The target is the glycolipid transfer protein domain-containing protein from Aegilops tauschii subsp. strangulata.

Target sequence: MLEDIGKLPSVDSTITKARAVTVFLYAHTRVLSLMREFLGKDLVRSGITRFATAYLNLESMLDNKKQLQKLFRSDQLDEMGYLKKAKGSEANKTVRSEFFWRGVDIAVKFFEPL

Starting antibody Fv, with each chain numbered sequentially: VH: QVQLQQSRAELARPGASVKMSCKASGYDFTLYEIQWVKQRPGQALEWIGYIFARKGITKNNQKFKDKATLTADKSSSTAYMQLSSLTSDDSAVYYCARLDILSAYWGQGTTLTVSS VL: DIVLTQSPAILSVTPGDSVSLSCRASQSVSDQLHWYQQRSHESPRLLITYASILASGIPSRFSGNGSGTDFTLNINSVETEDFGMYFCQQSGSWPLTFGGGTKLEIK

Co-folded model of the target and the binder:
Amino acid sequence: MLEDIGKLPSVDSTITKARAVTVFLYAHTRVLSLMREFLGKDLVRSGITRFATAYLNLESMLDNKKQLQKLFRSDQLDEMGYLKKAKGSEANKTVRSEFFWRGVDIAVKFFEPL
Amino acid sequence: QVQLQQSRAELARPGASVKMSCKASGYDFTLYEIQWVKQRPGQALEWIGYIFARKGITKNNQKFKDKATLTADKSSSTAYMQLSSLTSDDSAVYYCARLDILSAYWGQGTTLTVSS
Amino acid sequence: DIVLTQSPAILSVTPGDSVSLSCRASQSVSDQLHWYQQRSHESPRLLITYASILASGIPSRFSGNGSGTDFTLNINSVETEDFGMYFCQQSGSWPLTFGGGTKLEIK
């Protein structure tokens, strides 16, 4: 079915990973406060549906890529201990992955003409 | 403050149509979907569909495909739902909502009564 | 459509009791299961999102756990304001669906 072509693993995986990073940042008050300090603003958050607002979340993350990477490398975040827990560890791996950011570039470009 | 203000209660005859509204304030209306939900007394909530005003994208529950039409006006930050060919089964409270990954914002509901 | 089955249908408790409410999905929804409270004549209020994440402004006596098909909402030391209806809702598959609810009432 042509549906399989429309659900390329890298695009769907990228959206899922971006959601997980966003959830991590917003679920912990201390992390959220620190994120706002590094970014100077909030991310655009996705709704519970996947595609209608997913590209806006990805675009927001891409606009703040350098600040997010600095945040996840910071001593302040590391000292909080959340990066040693499963969800924080996964978010850290995602933000540090250039494969992920390449996926973000592709997904944003895919949705931009629309 | 994020707010969703819904239009007033409606009384209608079978076979008629009604159009109800959901006015958003306190955020950029074009960045988030508006969901529509039906609740009959003593019954579970039913998802009708959503509208994403920025792109004019809608998605409807197949059950409501021929019943509900979702539209939006970006300039007034207002979502609309039109219900057609009304029957007594359409009598319910209808909610609009913005459902985020960590927050939910619900309108106060619009009660529709369909009686002959 | 994914069917969400909640149990029990009614749960009668005294303030101070701790309770658990069950939601079972007919197919896996992964972690995409959300919990709402609805008091009489009010709009739903989000309590828990993605199975276990406490929503903004919700007291810590509420917690959630589960993955796949079996999910639990926990209320530690029920307060008088907690009585009302509780619904689960899934976003893992279209259409979005809600459970039939559990009524939490005073004994």
């Amino acid at each position: 079915m042509l549906e399989d072509i429309g659900k390329l693993p890298s695009v769907d995986s990228t959206i899922t990973k971006a959601r997980a990073v966003t959830v991590f940042l917003y679920a912990h008050t201390r992390v959220l406060s620190l994120m706002r300090e590094f970014l100077g603003k909030d991310l655009v958050r996705s709704g519970i549906t996947r595609f209608a607002t997913a590209y806006l979340n990805l675009e927001s993350m891409l606009d703040n890529k350098k600040q997010l990477q600095k945040l996840f490398r910071s001593d302040q975040l590391d000292e909080m201990g959340y990066l040693k827990k499963a969800k924080g560890s996964e978010a850290n791996k995602t933000v540090r992955s250039e494969f992920f950011w390449r996926g973000v570039d592709i997904a944003v470009k895919f949705f931009e003409p629309l | 403050q994020v707010q969703l203000q819904q239009s007033r209660a409606e009384l209608a005859r079978p076979g008629a149509s009604v159009k109800m509204s959901c006015k958003a304030s306190g955020y950029d209306f074009t960045l988030y979907e508006i969901q529509w939900v039906k609740q009959r007394p003593g019954q579970a909530l039913e998802w009708i569909g959503y509208i994403f005003a920025r792109k004019g994208i809608t998605k409807n529950n197949q059950k409501f495909k021929d019943k509900a039409t979702l539209t939006a006006d970006k300039s007034s930050s207002t979502a609309y739902m039109q219900l057609s060919s009304l029957t007594s089964d359409d009598s319910a409270v209808y909610y609009c909502a913005r459902l985020d990954i960590l927050s939910a914002y619900w309108g106060q509901g619009t009660t529709l009564t369909v009686s002959s | 459509d994914i069917v969400l089955t909640q149990s029990p249908a009614i749960l009668s408790v005294t303030p101070g009791d701790s309770v658990s409410l069950s939601c079972r999905a007919s197919q896996s929804v992964s972690d995409q299961l959300h919990w709402y409270q609805q008091r009489s004549h009010e709009s739903p209020r989000l309590l828990i999102t993605y199975a276990s994440i406490l929503a903004s402004g919700i007291p810590s006596r509420f917690s959630g756990n589960g993955s796949g098909t079996d999910f639990t909402l926990n209320i530690n030391s029920v307060e008088t304001e907690d009585f009302g209806m509780y619904f689960c809702q899934q976003s893992g598959s279209w259409p979005l669906t809600f459970g039939g609810g559990t009524k939490l009432e005073i004994k």

All structures and binding outcomes described here are computed predictions, and none has been measured experimentally.

Round 1. What does light-chain Q32E, in CDR-L1, do to the starting design?

Prediction: Binding is essentially unchanged, so the starting design stays. The glutamine only grazes target Ile48, whereas the glutamate forms salt bridges with target Arg19 and Arg50. However, light-chain Asp31 and Tyr50 lose their own contacts with Arg19, which may cancel the benefit.

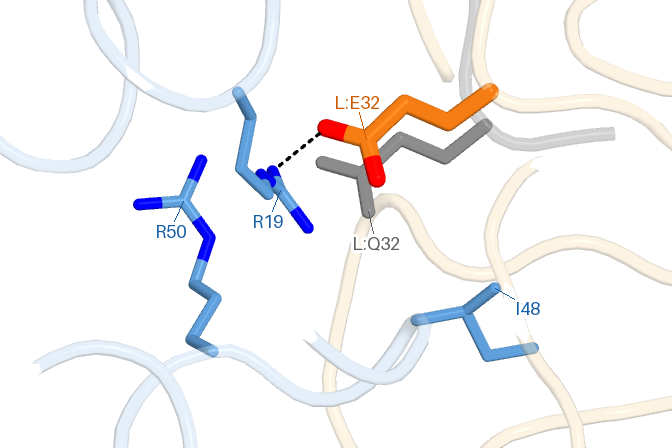
Light-chain Q32E, with the old side chain in gray, the new one in orange and target Arg19, Ile48 and Arg50 in blue. Dashes in these pictures mark polar contacts in a single prediction; only those that persist from model to model count as bonds in the text.

Round 2. How does heavy-chain D100G, in CDR-H3, fare?

Prediction: It brings a large predicted loss and is dropped. The aspartate lightly touches target Ser46, Gly47 and Ile48, too little to explain the result, and the variant cannot be placed reliably on the target. Glycine may leave the loop too flexible.

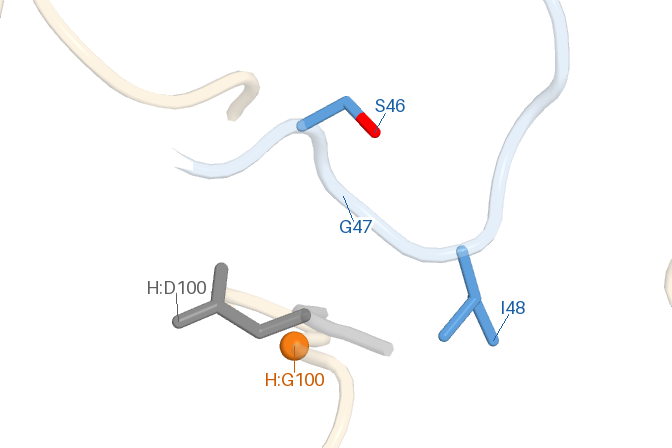
Heavy-chain D100G beside target Ser46, Gly47 and Ile48.

Round 3. What follows from heavy-chain E33T, in CDR-H1?

Prediction: The mutation is predicted to impair binding, and the glutamate stays. It hydrogen-bonds to target Thr49 and lies against Thr49 and Thr53. The shorter, neutral threonine probably cannot do the same, though the variant's position is too uncertain to tell.

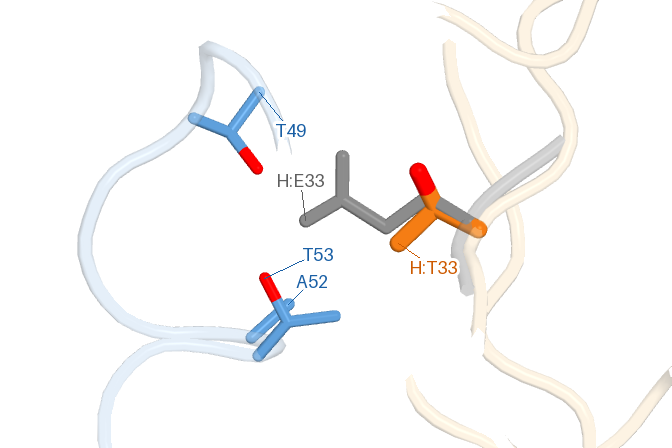
Heavy-chain E33T laid onto the earlier design's pose, with target Thr49, Ala52 and Thr53.

Round 4. What happens with heavy-chain F52I/light-chain Y50L, in CDR-H2 and CDR-L2?

Prediction: The pair is predicted to improve binding and is carried forward. Heavy-chain Ile52 keeps the phenylalanine's contacts with target Ala52 and Thr53 but loses Leu56. Light-chain Leu50 rests on target Val23, a natural nonpolar partner, whereas the tyrosine lay against target Arg19. Heavy-chain Tyr32 also reaches target Val44, and heavy-chain Arg54 pairs with target Glu59. Neither mutation can be credited alone.

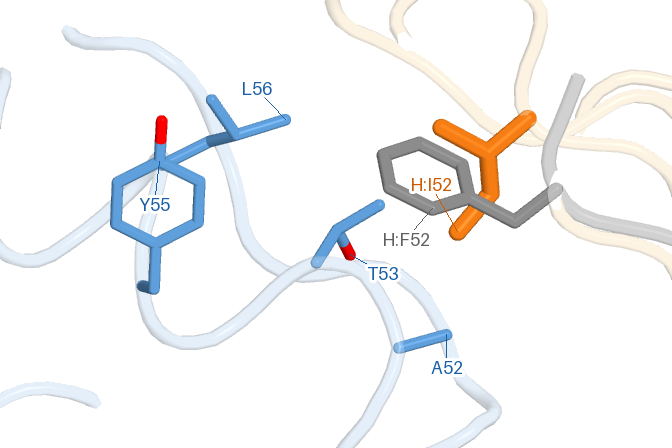
Heavy-chain F52I among target Ala52, Thr53, Tyr55 and Leu56.

Round 5. How does the design respond to heavy-chain Y50Q, in CDR-H2?

Prediction: A predicted gain makes this the best design so far. The tyrosine sat against target Thr49 and Ala52, while the glutamine meets target Phe51. Heavy-chain Glu33 gains hydrogen bonds to the backbone of target Ala52 and Thr53, and light-chain Gln32 bonds to target Arg19. Removing the bulky ring may let Glu33 settle at the start of a target helix, where free backbone NH groups suit a carboxylate.

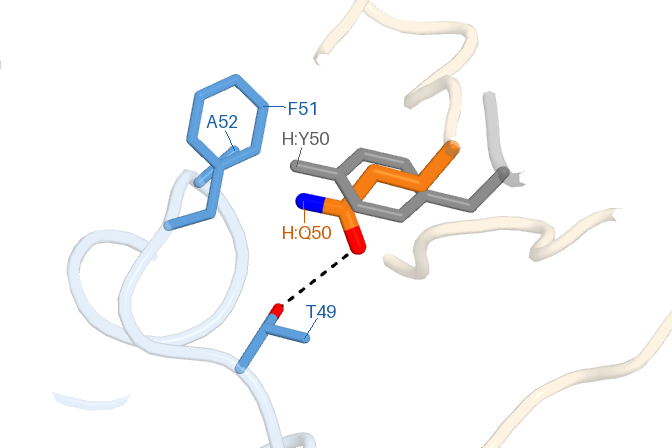
Heavy-chain Y50Q with target Thr49, Phe51 and Ala52.

Round 6. What is the effect of heavy-chain K59Y/D100A, in CDR-H2 and CDR-H3?

Prediction: The pair is predicted to impair binding severely and is discarded. Beforehand, heavy-chain Lys59 lies against target Phe51, and heavy-chain Asp100 forms a salt bridge with target Arg45. Afterward, no dependable binding arrangement emerges. Round 2 makes losing the aspartate a plausible cause, but the tyrosine may contribute.

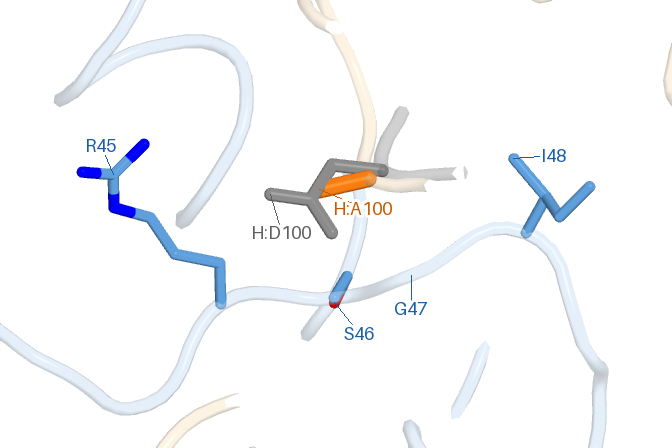
Heavy-chain D100A near target Arg45, Ser46, Gly47 and Ile48.

Round 7. What does light-chain Q32E do on the best design so far?

Prediction: This time it is predicted to improve binding, and it is kept. The glutamine's hydrogen bond to target Arg19 gives way to salt bridges with target Arg19 and Arg50. Heavy-chain Lys59 also meets target Glu3, while light-chain His34 leaves target Ile48. Unlike in round 1, no existing salt bridge to Arg19 is sacrificed, which may be why the same charge pairing now helps.

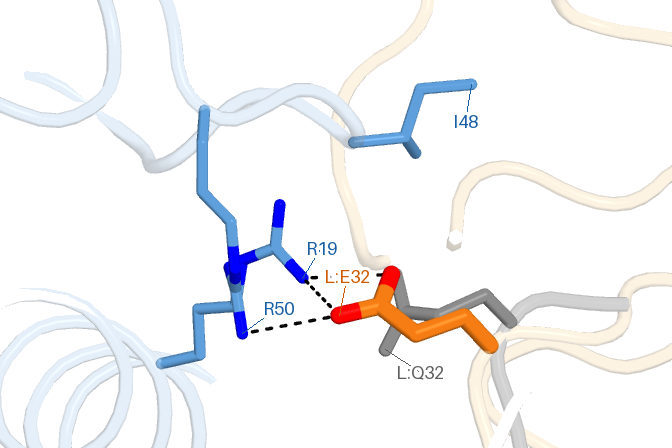
Light-chain Q32E with target Arg19, Ile48 and Arg50.

Round 8. Where does heavy-chain Q50M lead?

Prediction: It leads to a predicted loss, so the glutamine remains. By now that glutamine both touches target Phe51 and hydrogen-bonds to target Thr49. Methionine preserves the packing but lacks the amide for the bond, a likely source of the loss. Heavy-chain Lys59 also parts from target Glu3.

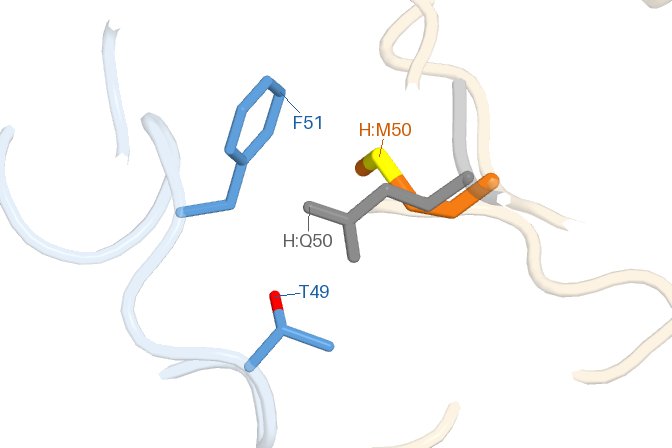
Heavy-chain Q50M beside target Thr49 and Phe51.

Round 9. What about heavy-chain Q50K?

Prediction: The predicted loss is large, and the mutation is rejected. Lysine keeps a hydrogen bond to target Thr49 but lies against that residue instead of target Phe51. Heavy-chain Glu33 also turns to Thr49, losing Phe51 and its backbone bonds to target Ala52 and Thr53. The new positive charge may draw it out of place.

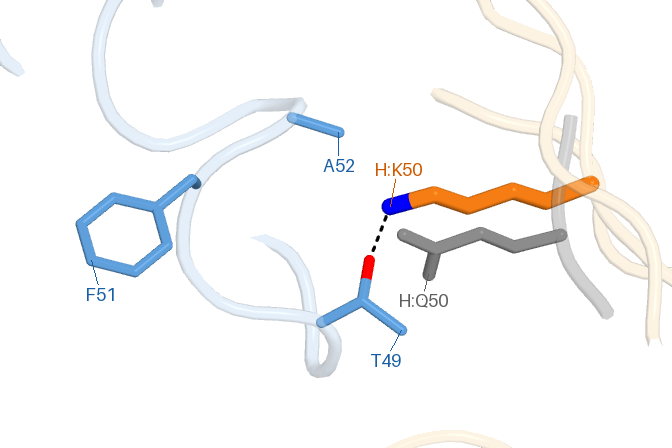
Heavy-chain Q50K with target Thr49, Phe51 and Ala52.

Round 10. How does heavy-chain S103W, in CDR-H3, compare?

Prediction: Predicted binding holds level, and the serine stays. It has no lasting contact with the target, whereas tryptophan reaches target Tyr26 and Arg45. The contacts do not explain why this extra packing brings no benefit.

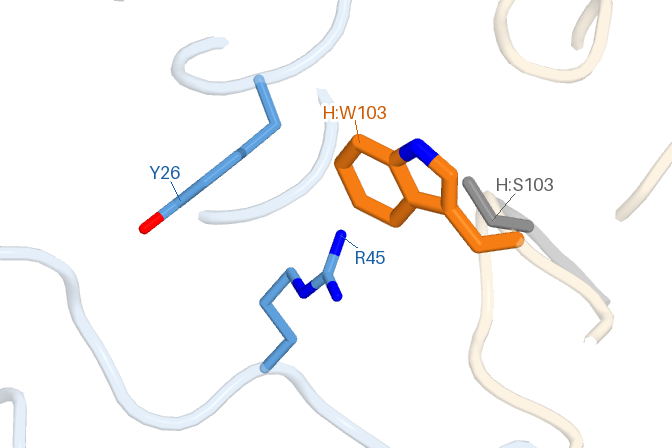
Heavy-chain S103W near target Tyr26 and Arg45.

Round 11. What comes of heavy-chain K59R?

Prediction: The mutation is predicted to be about neutral and is not adopted. Arginine maintains the contact with target Phe51 but lacks the lysine's salt bridge to target Glu3. This suggests that the bridge contributes little.

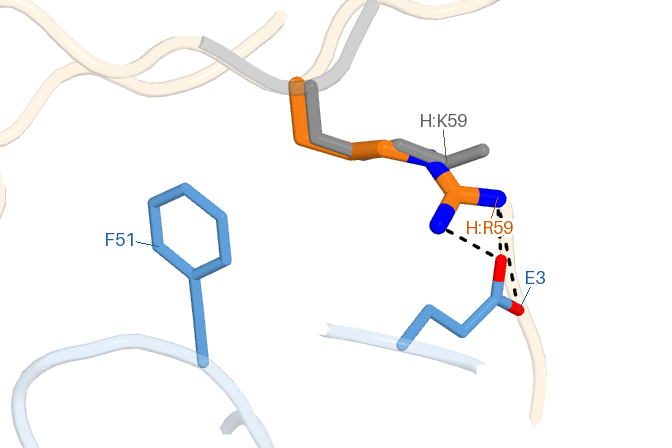
Heavy-chain K59R with target Glu3 and Phe51.

Round 12. How does heavy-chain Y32E, in CDR-H1, affect binding?

Prediction: It is predicted to impair binding sharply, so the tyrosine is retained. Tyrosine covers target Val44, Arg45 and Thr53 and hydrogen-bonds to the Arg45 backbone. Glutamate holds none of these contacts, and heavy-chain Glu33 and Gln50 slip off target Phe51. A charge opposite to that of Arg45 apparently cannot replace the ring's broad surface.

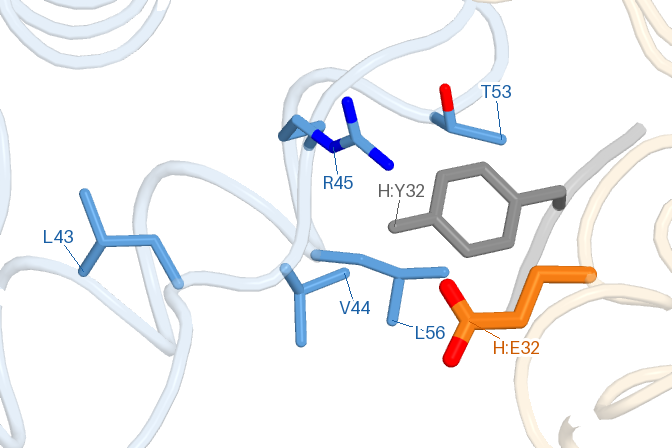
Heavy-chain Y32E among target Leu43, Val44, Arg45, Thr53 and Leu56.

Round 13. What happens with heavy-chain K59L?

Prediction: A large predicted loss leaves the lysine in place. Leucine loses both target Glu3 and Phe51, and heavy-chain Glu33 and Gln50 again lose Phe51 too. Since arginine is tolerated, the position seems to need a long, flexible side chain, perhaps a positive one, that can reach the ring.

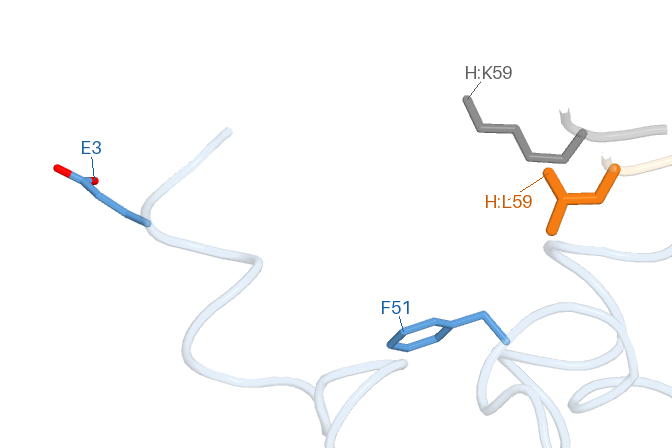
Heavy-chain K59L with target Glu3 and Phe51.

Round 14. What does heavy-chain I52F, a return to the starting residue, do?

Prediction: It yields a predicted gain and becomes the best design so far. Isoleucine now touches only target Ala52, while the larger phenylalanine spans target Phe51, Ala52 and Leu56, probably filling this nonpolar patch better. Heavy-chain Gln50 and Ile101 add contacts with target Thr49 and Gly47, respectively. The result hints that light-chain Y50L drove round 4, although the surroundings have since changed.

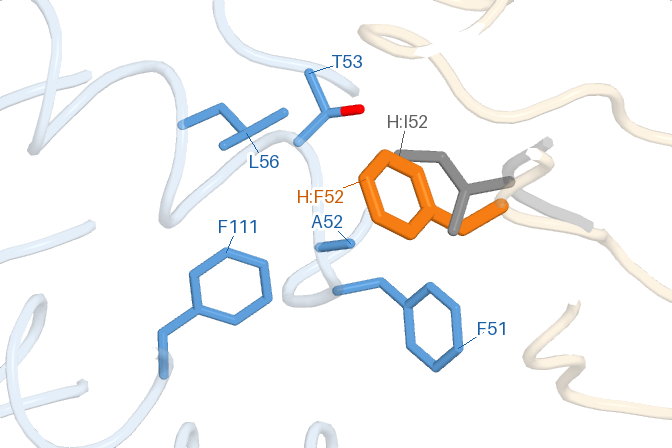
Heavy-chain I52F among target Phe51, Ala52, Thr53, Leu56 and Phe111.

Round 15. How does heavy-chain Y32N/R98S, in CDR-H1 and CDR-H3, fare?

Prediction: The pair brings a large predicted loss and is set aside. Serine removes a positive charge close to target Arg45 but makes no stable contact itself. Asparagine keeps only target Thr53, giving up the tyrosine's hold on Val44 and Arg45. Round 12 points to the missing ring, though the two mutations cannot be separated here.

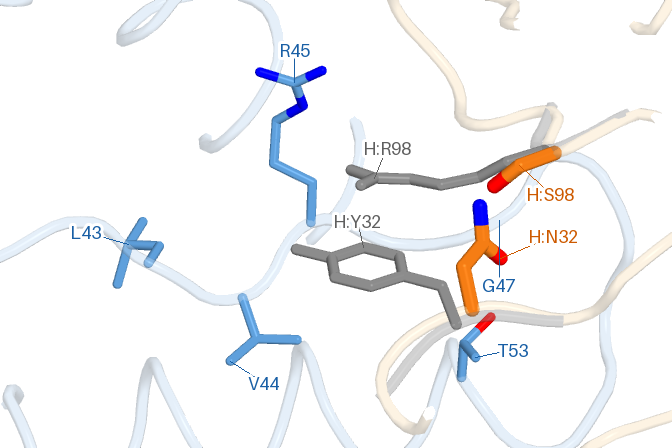
Heavy-chain Y32N/R98S with target Leu43, Val44, Arg45, Gly47 and Thr53.

Round 16. What is the effect of heavy-chain D100T/L102F, both in CDR-H3?

Prediction: Together they are predicted to impair binding greatly, and neither is kept. Threonine rests on target Gly47, where the aspartate skimmed the loop from Arg45 to Ile48. Phenylalanine meets target Val23, Tyr26 and Ala27, just as leucine did. Heavy-chain Tyr32 loses target Val44, and heavy-chain Ile101 loses Gly47. Replacing the aspartate may disturb CDR-H3, but crowding by the new ring is also possible.

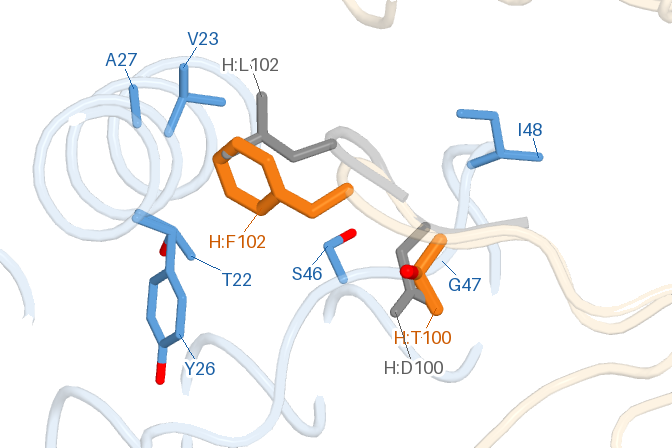
Heavy-chain D100T/L102F with target Val23, Tyr26, Ala27, Ser46, Gly47 and Ile48.

The best design overall comes from round 14. It carries heavy-chain Y50Q and light-chain Q32E/Y50L, and is predicted to bind far better than the start.

Final sequence: VH: QVQLQQSRAELARPGASVKMSCKASGYDFTLYEIQWVKQRPGQALEWIGQIFARKGITKNNQKFKDKATLTADKSSSTAYMQLSSLTSDDSAVYYCARLDILSAYWGQGTTLTVSS VL: DIVLTQSPAILSVTPGDSVSLSCRASQSVSDELHWYQQRSHESPRLLITLASILASGIPSRFSGNGSGTDFTLNINSVETEDFGMYFCQQSGSWPLTFGGGTKLEIK

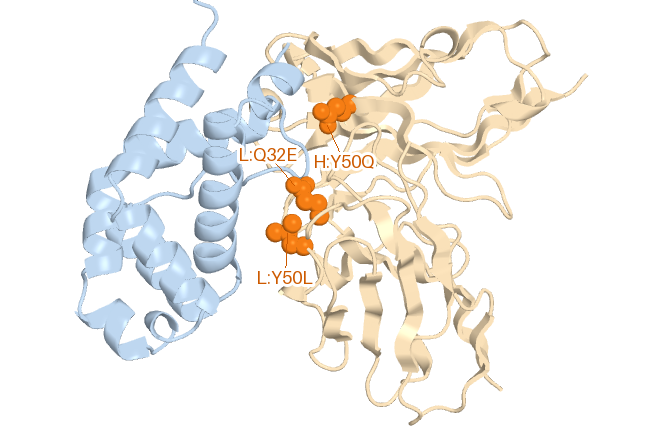
The final complex, with the target in pale blue, the binder in pale orange and the side chains that differ from the start as orange spheres.

The predictions favor a binder that fits closely around the target stretch from Val44 to Leu56. Heavy-chain Tyr32 supplies a ring against target Val44 and Arg45, and heavy-chain Glu33 supplies a carboxylate for the backbone of target Ala52 and Thr53. Around target Phe51, the preferred heavy-chain side chains are a neutral amide at position 50, an aromatic ring at 52 and a long lysine or arginine at 59.

In CDR-H3, the predictions favor keeping heavy-chain Asp100 despite its sparse contacts. Its untested neighbors Leu99 and Ile101 bond backbone to backbone with target Ile48 and Ser46, while heavy-chain Leu102 covers target Val23, Tyr26 and Ala27. An acid at light-chain position 32 suits target Arg19 and Arg50, though its benefit depends on the surrounding residues. Leucine at light-chain position 50 is supported only as part of a pair.

The changes to avoid, all in the heavy chain, are replacing Asp100 or Tyr32, shortening Glu33 to threonine or Lys59 to leucine, and putting methionine or lysine at position 50. Extra bulk at heavy-chain position 103 adds contact without a predicted gain.